Student: How does a small binder hold on to a surface that mixes exposed hydrophobic side chains with acidic loops?

Tutor: It has to cover the greasy patches while leaving polar groups with partners or water. That is the problem posed by our target, a putative superinfection exclusion protein. Every structure and binding outcome here is a prediction from a modeled interface, not a measurement.

Student: The target sequence is MNKLKFRVWHVPQIPMPSFNVEVPTYEEAVRLKDALGLYDLFQLEHNVKPDYSNMNGIQVFDYSLSKQDMIDMELEDAWVDFDDEYDLADMIQHMVDTGFISPEYATEHVSPGMIDAGKEVLLNVPGGEIEEQSDQAVADIFRAMVKVQQEERE

The starting minibinder is GRFRISMSKKDLIKVAEELVEDLEEAKEKTIKFRGRTLRIVVYREKRDGKYIYVIEVYDEDGNLLEEDEVDEEDENQLIKKIVKTVSRVR

A model of the two together, with the target as the first chain:
């Protein structure tokens, strides 16, 4: 059965080809992306490279995209960008709903304990102000869920 | 869900490279991005004896969605700015 997987793409210096690395979790993708960016700066500071024009991002593999879907959407492959964690959660849920990822493999990265922790944070957001605080509320939910995920893996 | 799936930001680099290649006065390109058809226009203006580059992104109806200016003559920085400007379209 399919597992969630992520990819960091990193162009160290435009117009170089992208350096792509698959990782199993979003947290690992963030850490790797940040490290590659810092290494570019280190190389610039120490005269390994002449200037600084990098670009990178994180992608998730969407198992539910057919070849026809990719043709219709003009996609090169099934590695898709997401703008924020809500977009990612929607894509993951879609793959579960359509049977391409088992709920067990989806919850390998989102457990019932993680969901409970996220709900607890959500309950503490002032009801009428969620639009004004949405970025902070999302970040707080994510951090609470990640904390539980790490505890459960120990 | 799936309405937000589109060509990646990585793919936009190639689009931006094509816009910048052999750019003299202006170039444009139409793409599908984030469920929309976008017209990306890049042109050069002379202001106070210096060239600047203007980046404009339009929808199908001709509405300006995003824009930016760069007083940068490095092609790679212009490419990067084009990708960033297009990526702001929601």

Each variant modifies the incumbent, the best design so far. Replaced residues are the binder's, and the partners they touch are the target's. What about Arg2 to Lys, Arg4 to Lys and Ile13 to Val? Arg2 engages Asp69 and His94, Arg4 has no steady partner, and helical Ile13 rests on Trp9 and Met55.

Tutor: The variant is expected to be a weaker binder. Lys2 keeps Asp69 and trades His94 for Leu65, while Val13 only grazes Met55. The shorter side chain may leave that hydrophobic patch underfilled.

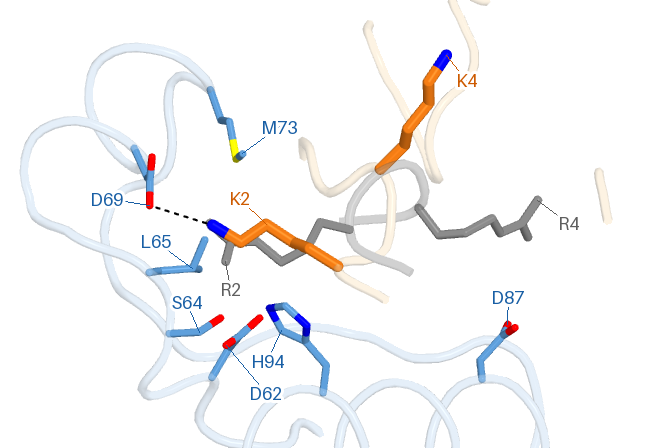
Arg2 to Lys and Arg4 to Lys near target Asp69 and His94, with old side chains gray, new ones orange and target residues blue. The close-ups each come from a single predicted structure, whose polar contacts are dashed; the text goes by what most predictions agree on, which may be fewer bonds.

Student: And Lys10 to Arg, Ile13 to Val and Arg90 to Gly? Lys10 touches Trp9 and Ser18 near positively charged Arg7; terminal Arg90 pairs with Asp83.

Tutor: This is computed to be highly unfavorable. No reliable pose emerges, so any explanation is tentative, but glycine cannot supply that salt bridge.

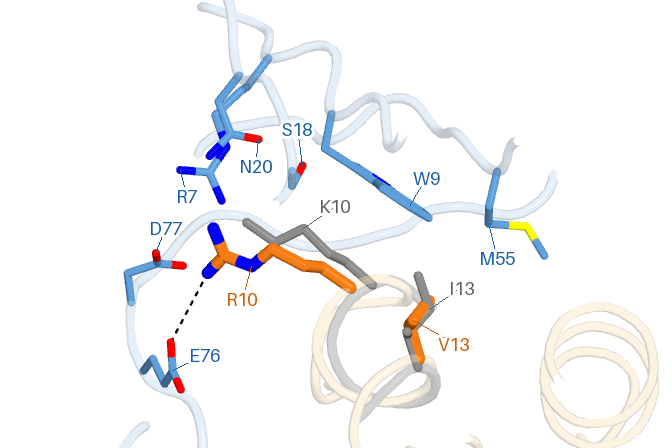
Lys10 to Arg and Ile13 to Val beside target Arg7, Trp9 and Met55.

Student: Suppose Lys10 to Arg and Ile13 to Val come with Arg4 to Ala, at that partnerless loop position?

Tutor: Affinity is expected to fall sharply, again without a dependable pose. Arg90 is intact, so suspicion falls on the shared replacements, both beside target Trp9.

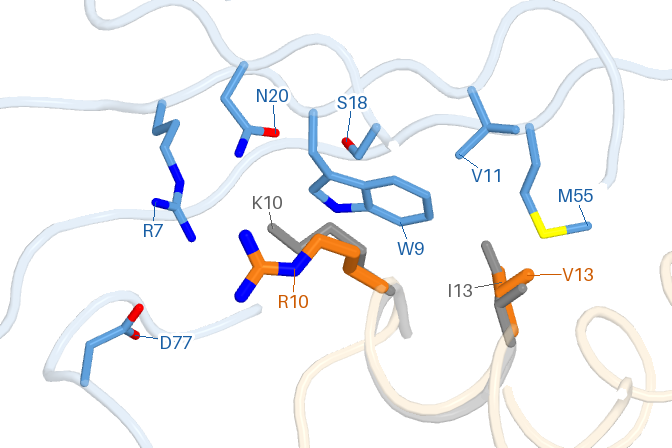
Lys10 to Arg and Ile13 to Val near target Trp9, Val11 and Ser18.

Student: What of Lys9 to Arg, Asp11 to Ala and Val83 to Ile? Lys9 lies against Trp9 and Met55, its backbone bonding to Asp81. Asp11 sits near acidic Glu76, and Val83 touches Met55.

Tutor: A much weaker binder is expected, and its placement is uncertain. Larger side chains might crowd target Met55, outweighing any relief of charge repulsion.

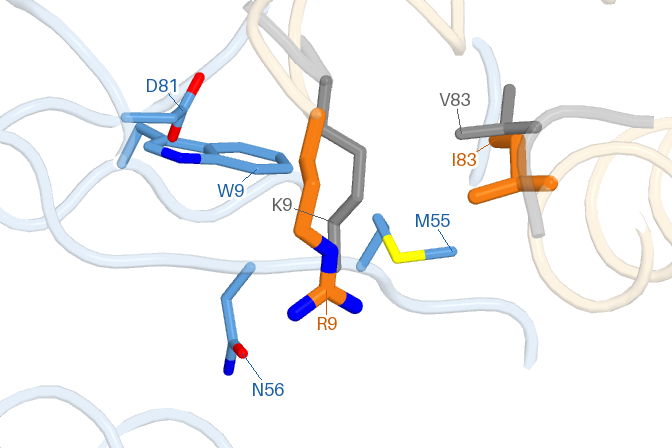
Lys9 to Arg and Val83 to Ile around target Trp9 and Met55.

Student: How about Arg34 to His, Asn76 to Ser and Lys84 to Ile? Arg34, in a loop, pairs with Asp83. In the second helix, Asn76 touches Ile14 and bonds to its backbone, while Lys84 meets Met55.

Tutor: Together they are computed to be favorable, and become the incumbent. Ser76 preserves the Ile14 interactions, His34 loses the salt bridge, and Ile84 only brushes Met55. Binder Glu17 gains target Pro15. Serine may fit that loop more snugly, though the contacts do not clearly explain the gain.

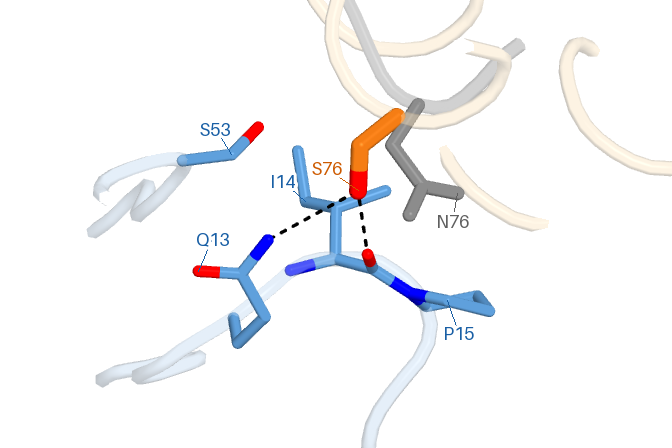
Asn76 to Ser beside target Ile14, Pro15 and Ser53.

Student: Then Asp11 to Pro, Asp74 to Ser and Ser76 to Arg? Both aspartates lie near target acids, Glu76 and Asp51 respectively, and Ser76 holds Ile14.

Tutor: These are expected to reduce affinity greatly. Arg76 keeps Ile14 and reaches Ser53, but the binder shifts, and its Lys9 leaves target Trp9. Proline may distort the first helix, or arginine may need too much room.

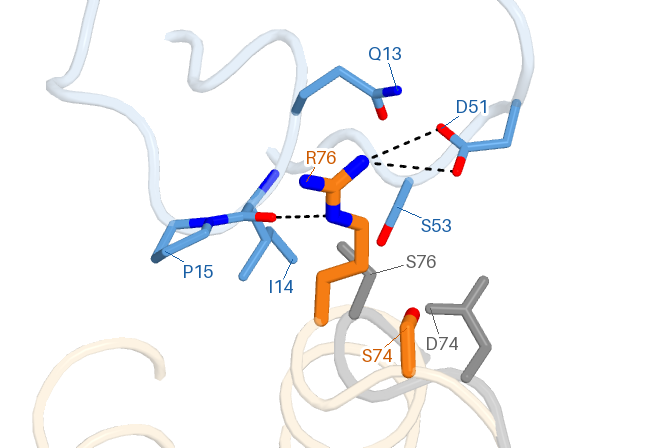
Ser76 to Arg and Asp74 to Ser near target Ile14, Asp51 and Ser53.

Student: What about Arg2 to Ser, Ser8 to Tyr and Ile13 to Glu? Arg2 engages Ser64, Asp69 and His94, Ser8 skims Gln59 and Asp81, and Ile13 covers Trp9 and Met55.

Tutor: The combination is computed to be very unfavorable, with no trustworthy pose. Putting a carboxylate against that hydrophobic patch is plausibly costly.

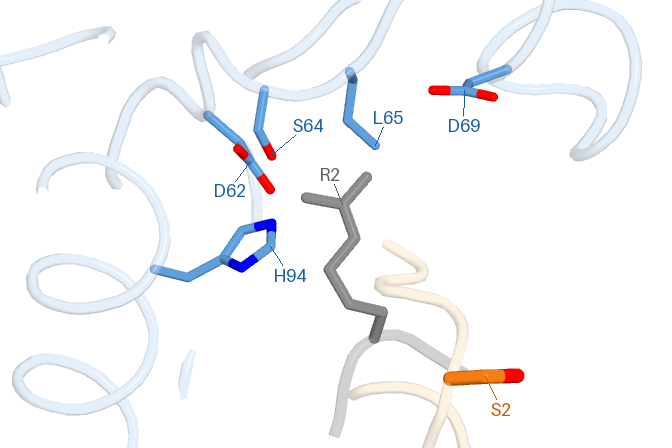
Arg2 to Ser near target Ser64, Asp69 and His94.

Student: And Arg2 to Val, Arg47 to Glu and Lys80 to Arg? Arg2 has those same partners, and Arg47, on a strand, has none. Helical Lys80 touches Ile14 and Met55 and bonds to the Asn54 backbone.

Tutor: This one is expected to be a stronger binder and takes over as incumbent. Arg80 keeps Ile14 and Asn54 and now lies against Ser53. Binder Lys9 and His34 gain hydrogen bonds to target Asn56 and Asp81. Arginine's broad tip may suit the loop backbone. Val2 makes only glancing contacts, so the Asp69 salt bridge seems dispensable.

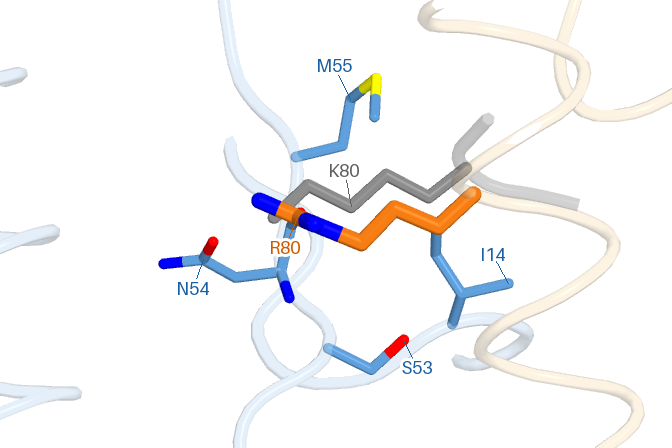
Lys80 to Arg among target Ile14, Ser53, Asn54 and Met55.

Student: Next, Lys10 to Phe, Glu17 to Ile and Ile79 to Leu? They touch Trp9, Pro15 and Ile14, respectively.

Tutor: Expect a far weaker binder. Phe10 adds Val11 and Ser18, Ile17 keeps Pro15, and Leu79 adds Pro15. However, binder Ile13 loses target Trp9, and the recently gained hydrogen bonds disappear. The ring may displace its neighbors.

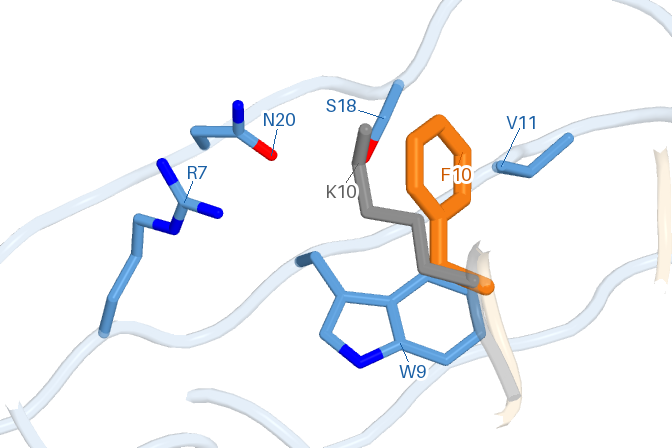
Lys10 to Phe near target Trp9, Val11 and Ser18.

Student: What about Lys10 to Asp, Gln77 to Val and Arg80 to Glu? Lys10 rests on Trp9; Gln77 and Arg80 bond to the backbones of Tyr52 and Asn54.

Tutor: They are expected to reduce affinity severely, and the pose is unresolved. Valine and glutamate side chains cannot ordinarily donate hydrogen bonds, which may leave that loop unsatisfied.

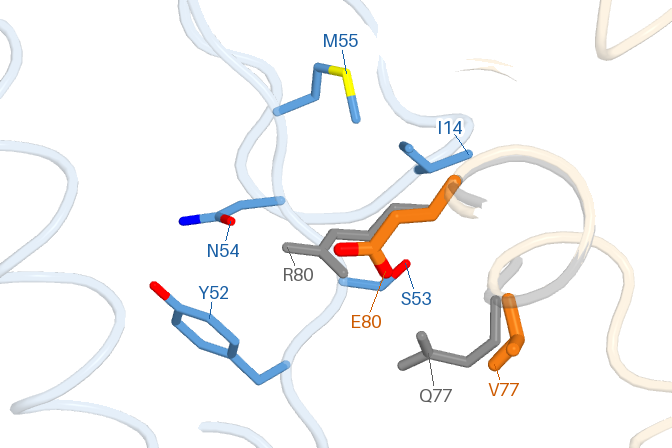
Arg80 to Glu and Gln77 to Val near target Tyr52 and Asn54, with the variant laid onto the earlier design's pose.

Student: And Ile5 to Leu, Ile84 to Tyr and Arg90 to Leu? Ile5, in the opening loop, touches Leu65 and Met73. Ile84 brushes Met55, and Arg90 now has no steady partner.

Tutor: The set is computed to be strongly unfavorable. Leu5 keeps only Met73, and Tyr84 and Leu90 find nothing. The binder moves, and its Ile13 and Glu17 lose target Trp9 and Pro15, which probably matters more than the contacts it gains.

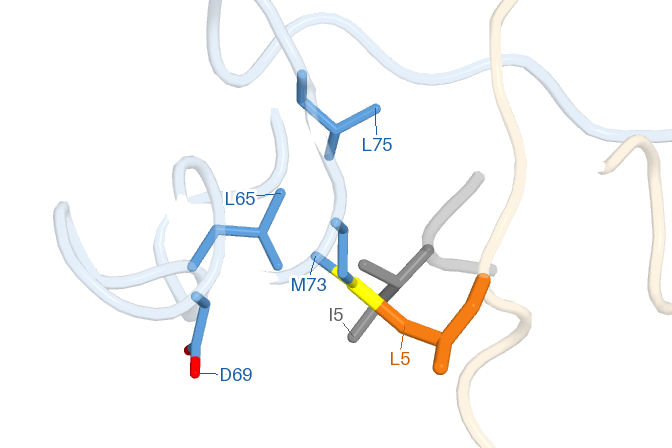
Ile5 to Leu near target Leu65 and Met73.

Student: How do Met7 to Gly, Lys10 to Gln and Asp74 to Val fare? Met7 grazes Leu75, Lys10 touches Trp9 near Arg7, and Asp74 faces Asp51.

Tutor: A large drop in affinity is expected. Gly7 bonds to the Met73 backbone, and Gln10 keeps Trp9 and bonds to Ser18, but binder Ile5 loses target Leu65 and Met73. Glycine may loosen the opening loop.

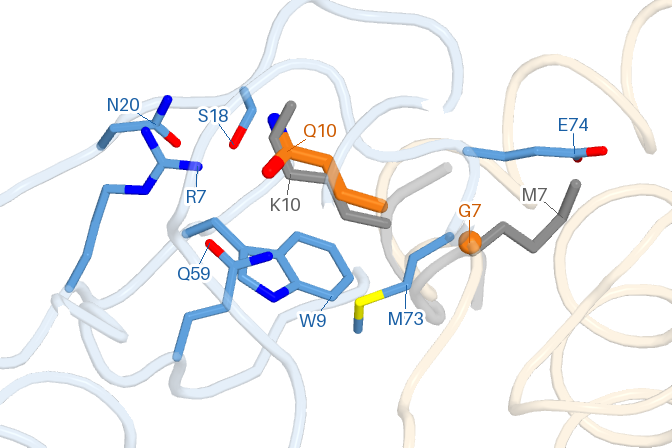
Lys10 to Gln and Met7 to Gly near target Trp9, Ser18 and Met73.

Student: What about Val2 to Lys, Ser8 to Arg and Lys10 to Ile? Val2 skims Asp87 and Asp90, Ser8 skims Gln59 and Asp81, and Lys10 sits on Trp9.

Tutor: They are expected to enhance affinity, and are carried forward. Lys2 meets His94, and Ile10 keeps Trp9 without a charge. Arg8 lies along Leu75, pairs with Asp77 and bonds to the Trp79 backbone. That fit to an acidic loop plausibly outweighs its nearness to target Arg7 and the hydrogen bonds lost from binder Lys9 and His34, though no replacement is isolated.

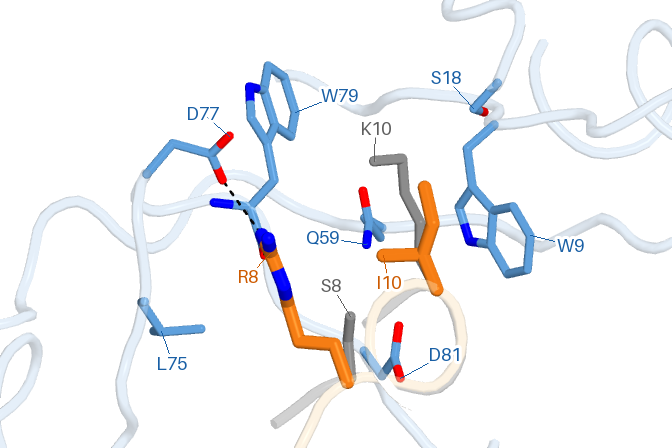
Ser8 to Arg and Lys10 to Ile near target Trp9, Leu75, Asp77 and Trp79.

Student: Then Lys2 to Arg, Arg8 to Asn and Lys9 to Leu? Lys2 touches His94, Arg8 grips that acidic loop, and Lys9 spans Trp9 and Met55.

Tutor: This is expected to be a much weaker binder. Arg2 pairs with Asp62, and Asn8 bonds to the Trp79 and Asp81 backbones but loses Leu75 and Asp77. Leu9 loses Met55. Both shorter side chains probably lack the reach.

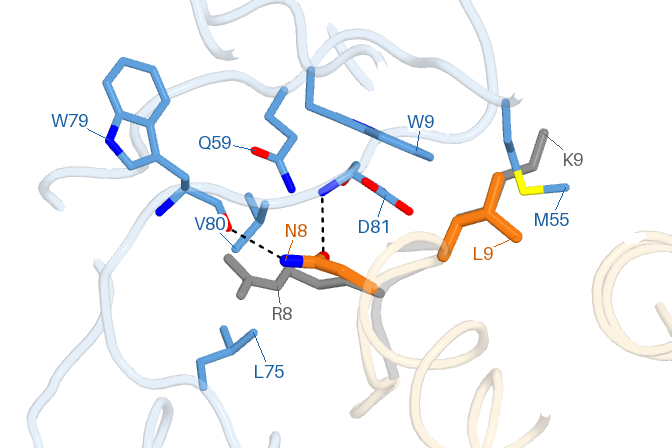
Arg8 to Asn and Lys9 to Leu near target Trp9, Met55, Leu75 and Trp79.

Student: And Lys2 to Arg, leaving its place on His94, with Gln77 to Asn and Arg80 to Glu, where the old residues bond to Tyr52 and Asn54?

Tutor: That is computed to be unfavorable. Arg2 merely grazes Asp90. Glu80 keeps Ile14 and bonds to Ser53, but the Tyr52 and Asn54 bonds vanish, as do binder Ser76's bonds to the Ile14 backbone and Ser53 side chain. This network apparently prefers longer donors at 77 and 80.

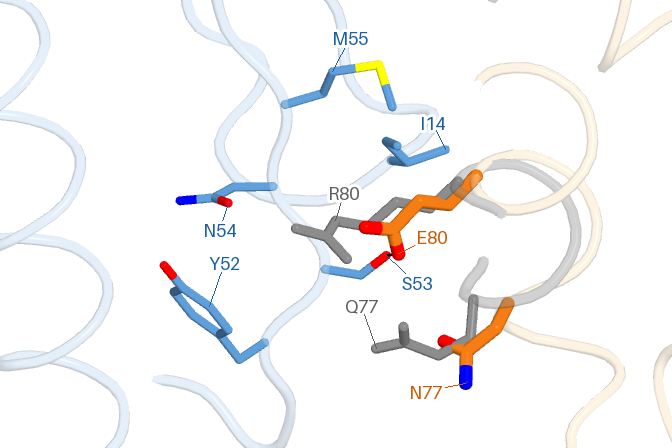
Arg80 to Glu and Gln77 to Asn beside target Tyr52, Ser53 and Asn54.

Student: What of Lys9 to Leu, Asp74 to Leu and Gln77 to Phe? The originals meet Trp9 and Met55, Asp51, and Tyr52, respectively.

Tutor: These are expected to reduce affinity. Leu9 again misses Met55, and Leu74 removes a like-charge pairing. Phe77 lies against Asp51 and Ser53 without the Tyr52 bond, and binder Ser76 loses hydrogen bonds too. Nonpolar contact seems a poor substitute there.

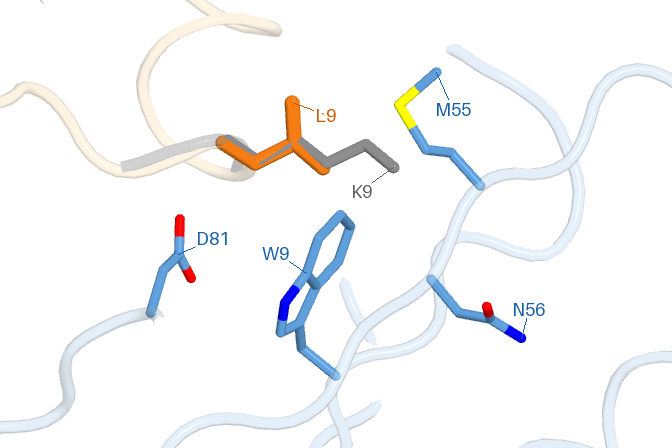
Lys9 to Leu near target Trp9, Met55 and Asp81.

Student: How about Lys2 to Thr, Ile13 to Thr and Ser76 to Leu? Lys2 touches His94, Ile13 covers Trp9 and Met55, and Ser76 bonds to Ile14 and Ser53.

Tutor: The variant is computed to be deeply unfavorable, with no credible placement. Threonine may be too small and polar for the patch, while leucine lacks serine's hydroxyl.

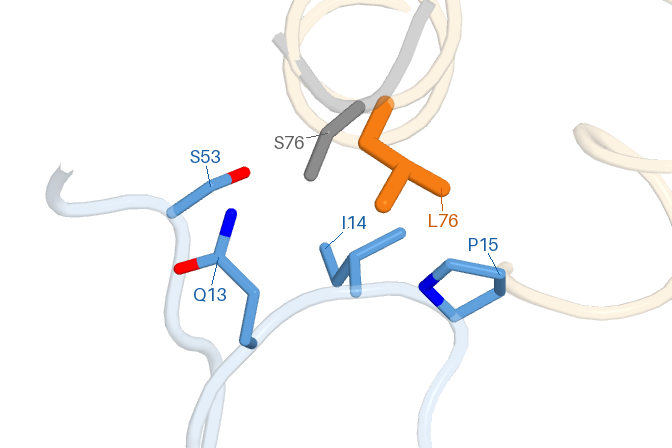
Ser76 to Leu near target Ile14 and Ser53, with the variant laid onto the earlier design's pose.

Student: And Lys2 to Arg, Arg8 to Ser and Ser76 to Asn? Their current partners include His94, Asp77 and Ser53, respectively.

Tutor: These reversions are expected to reduce affinity greatly. Arg2 regains Ser64 and Asp69, but Ser8 lets go of the acidic loop and Asn76 loses Ser53. The pose shifts, taking binder Lys9 off target Met55. Contacts at the tip apparently cannot compensate.

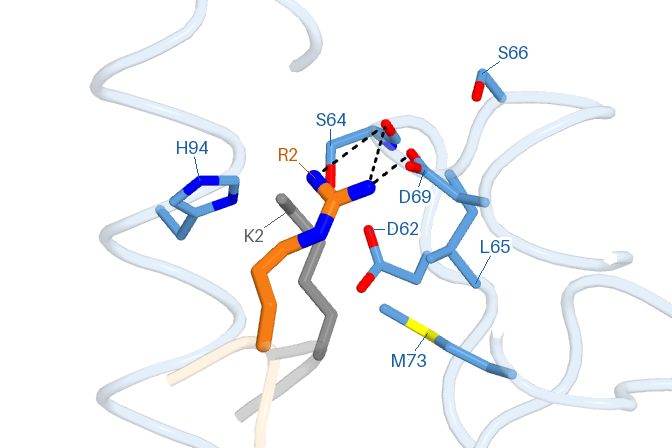
Lys2 to Arg near target Ser64, Asp69 and His94.

Student: Which design comes out best?

Tutor: The incumbent that introduced Arg8, which also carries Lys2, Ile10, His34, Glu47, Ser76, Arg80 and Ile84. It has a confident modeled interface and is expected to be a far stronger binder than the start. Its sequence is GKFRISMRKIDLIKVAEELVEDLEEAKEKTIKFHGRTLRIVVYREKEDGKYIYVIEVYDEDGNLLEEDEVDEEDESQLIRKIVITVSRVR

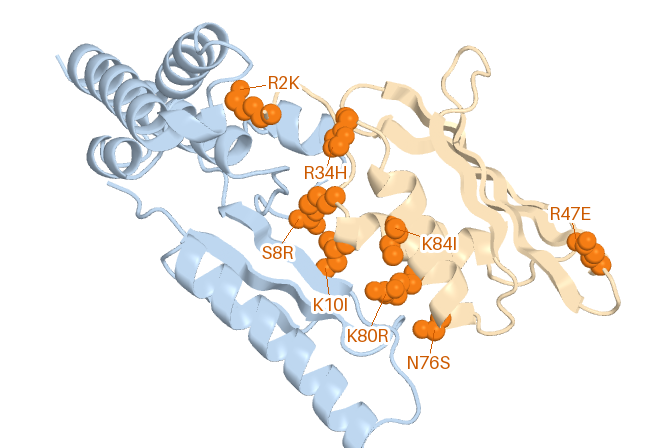
The final complex, with the target pale blue, the binder pale orange and side chains that differ from the start as orange spheres.

Student: So what does this target want?

Tutor: The predictions favor covering target Trp9 and Met55 with binder Lys9, Ile10, Ile13 and Val83, with Ile79 on target Ile14 and Ile5 on target Met73. They favor a long cation at binder position 8 for target Asp77, a small hydroxyl at 76, and long donors at 77 and 80 for the target's Tyr52 to Asn54 backbone. They argue against shrinking or charging binder position 13, making 80 acidic, or trading those hydrogen bonds for hydrophobic bulk. Because the replacements come in groups, each preference remains an inference.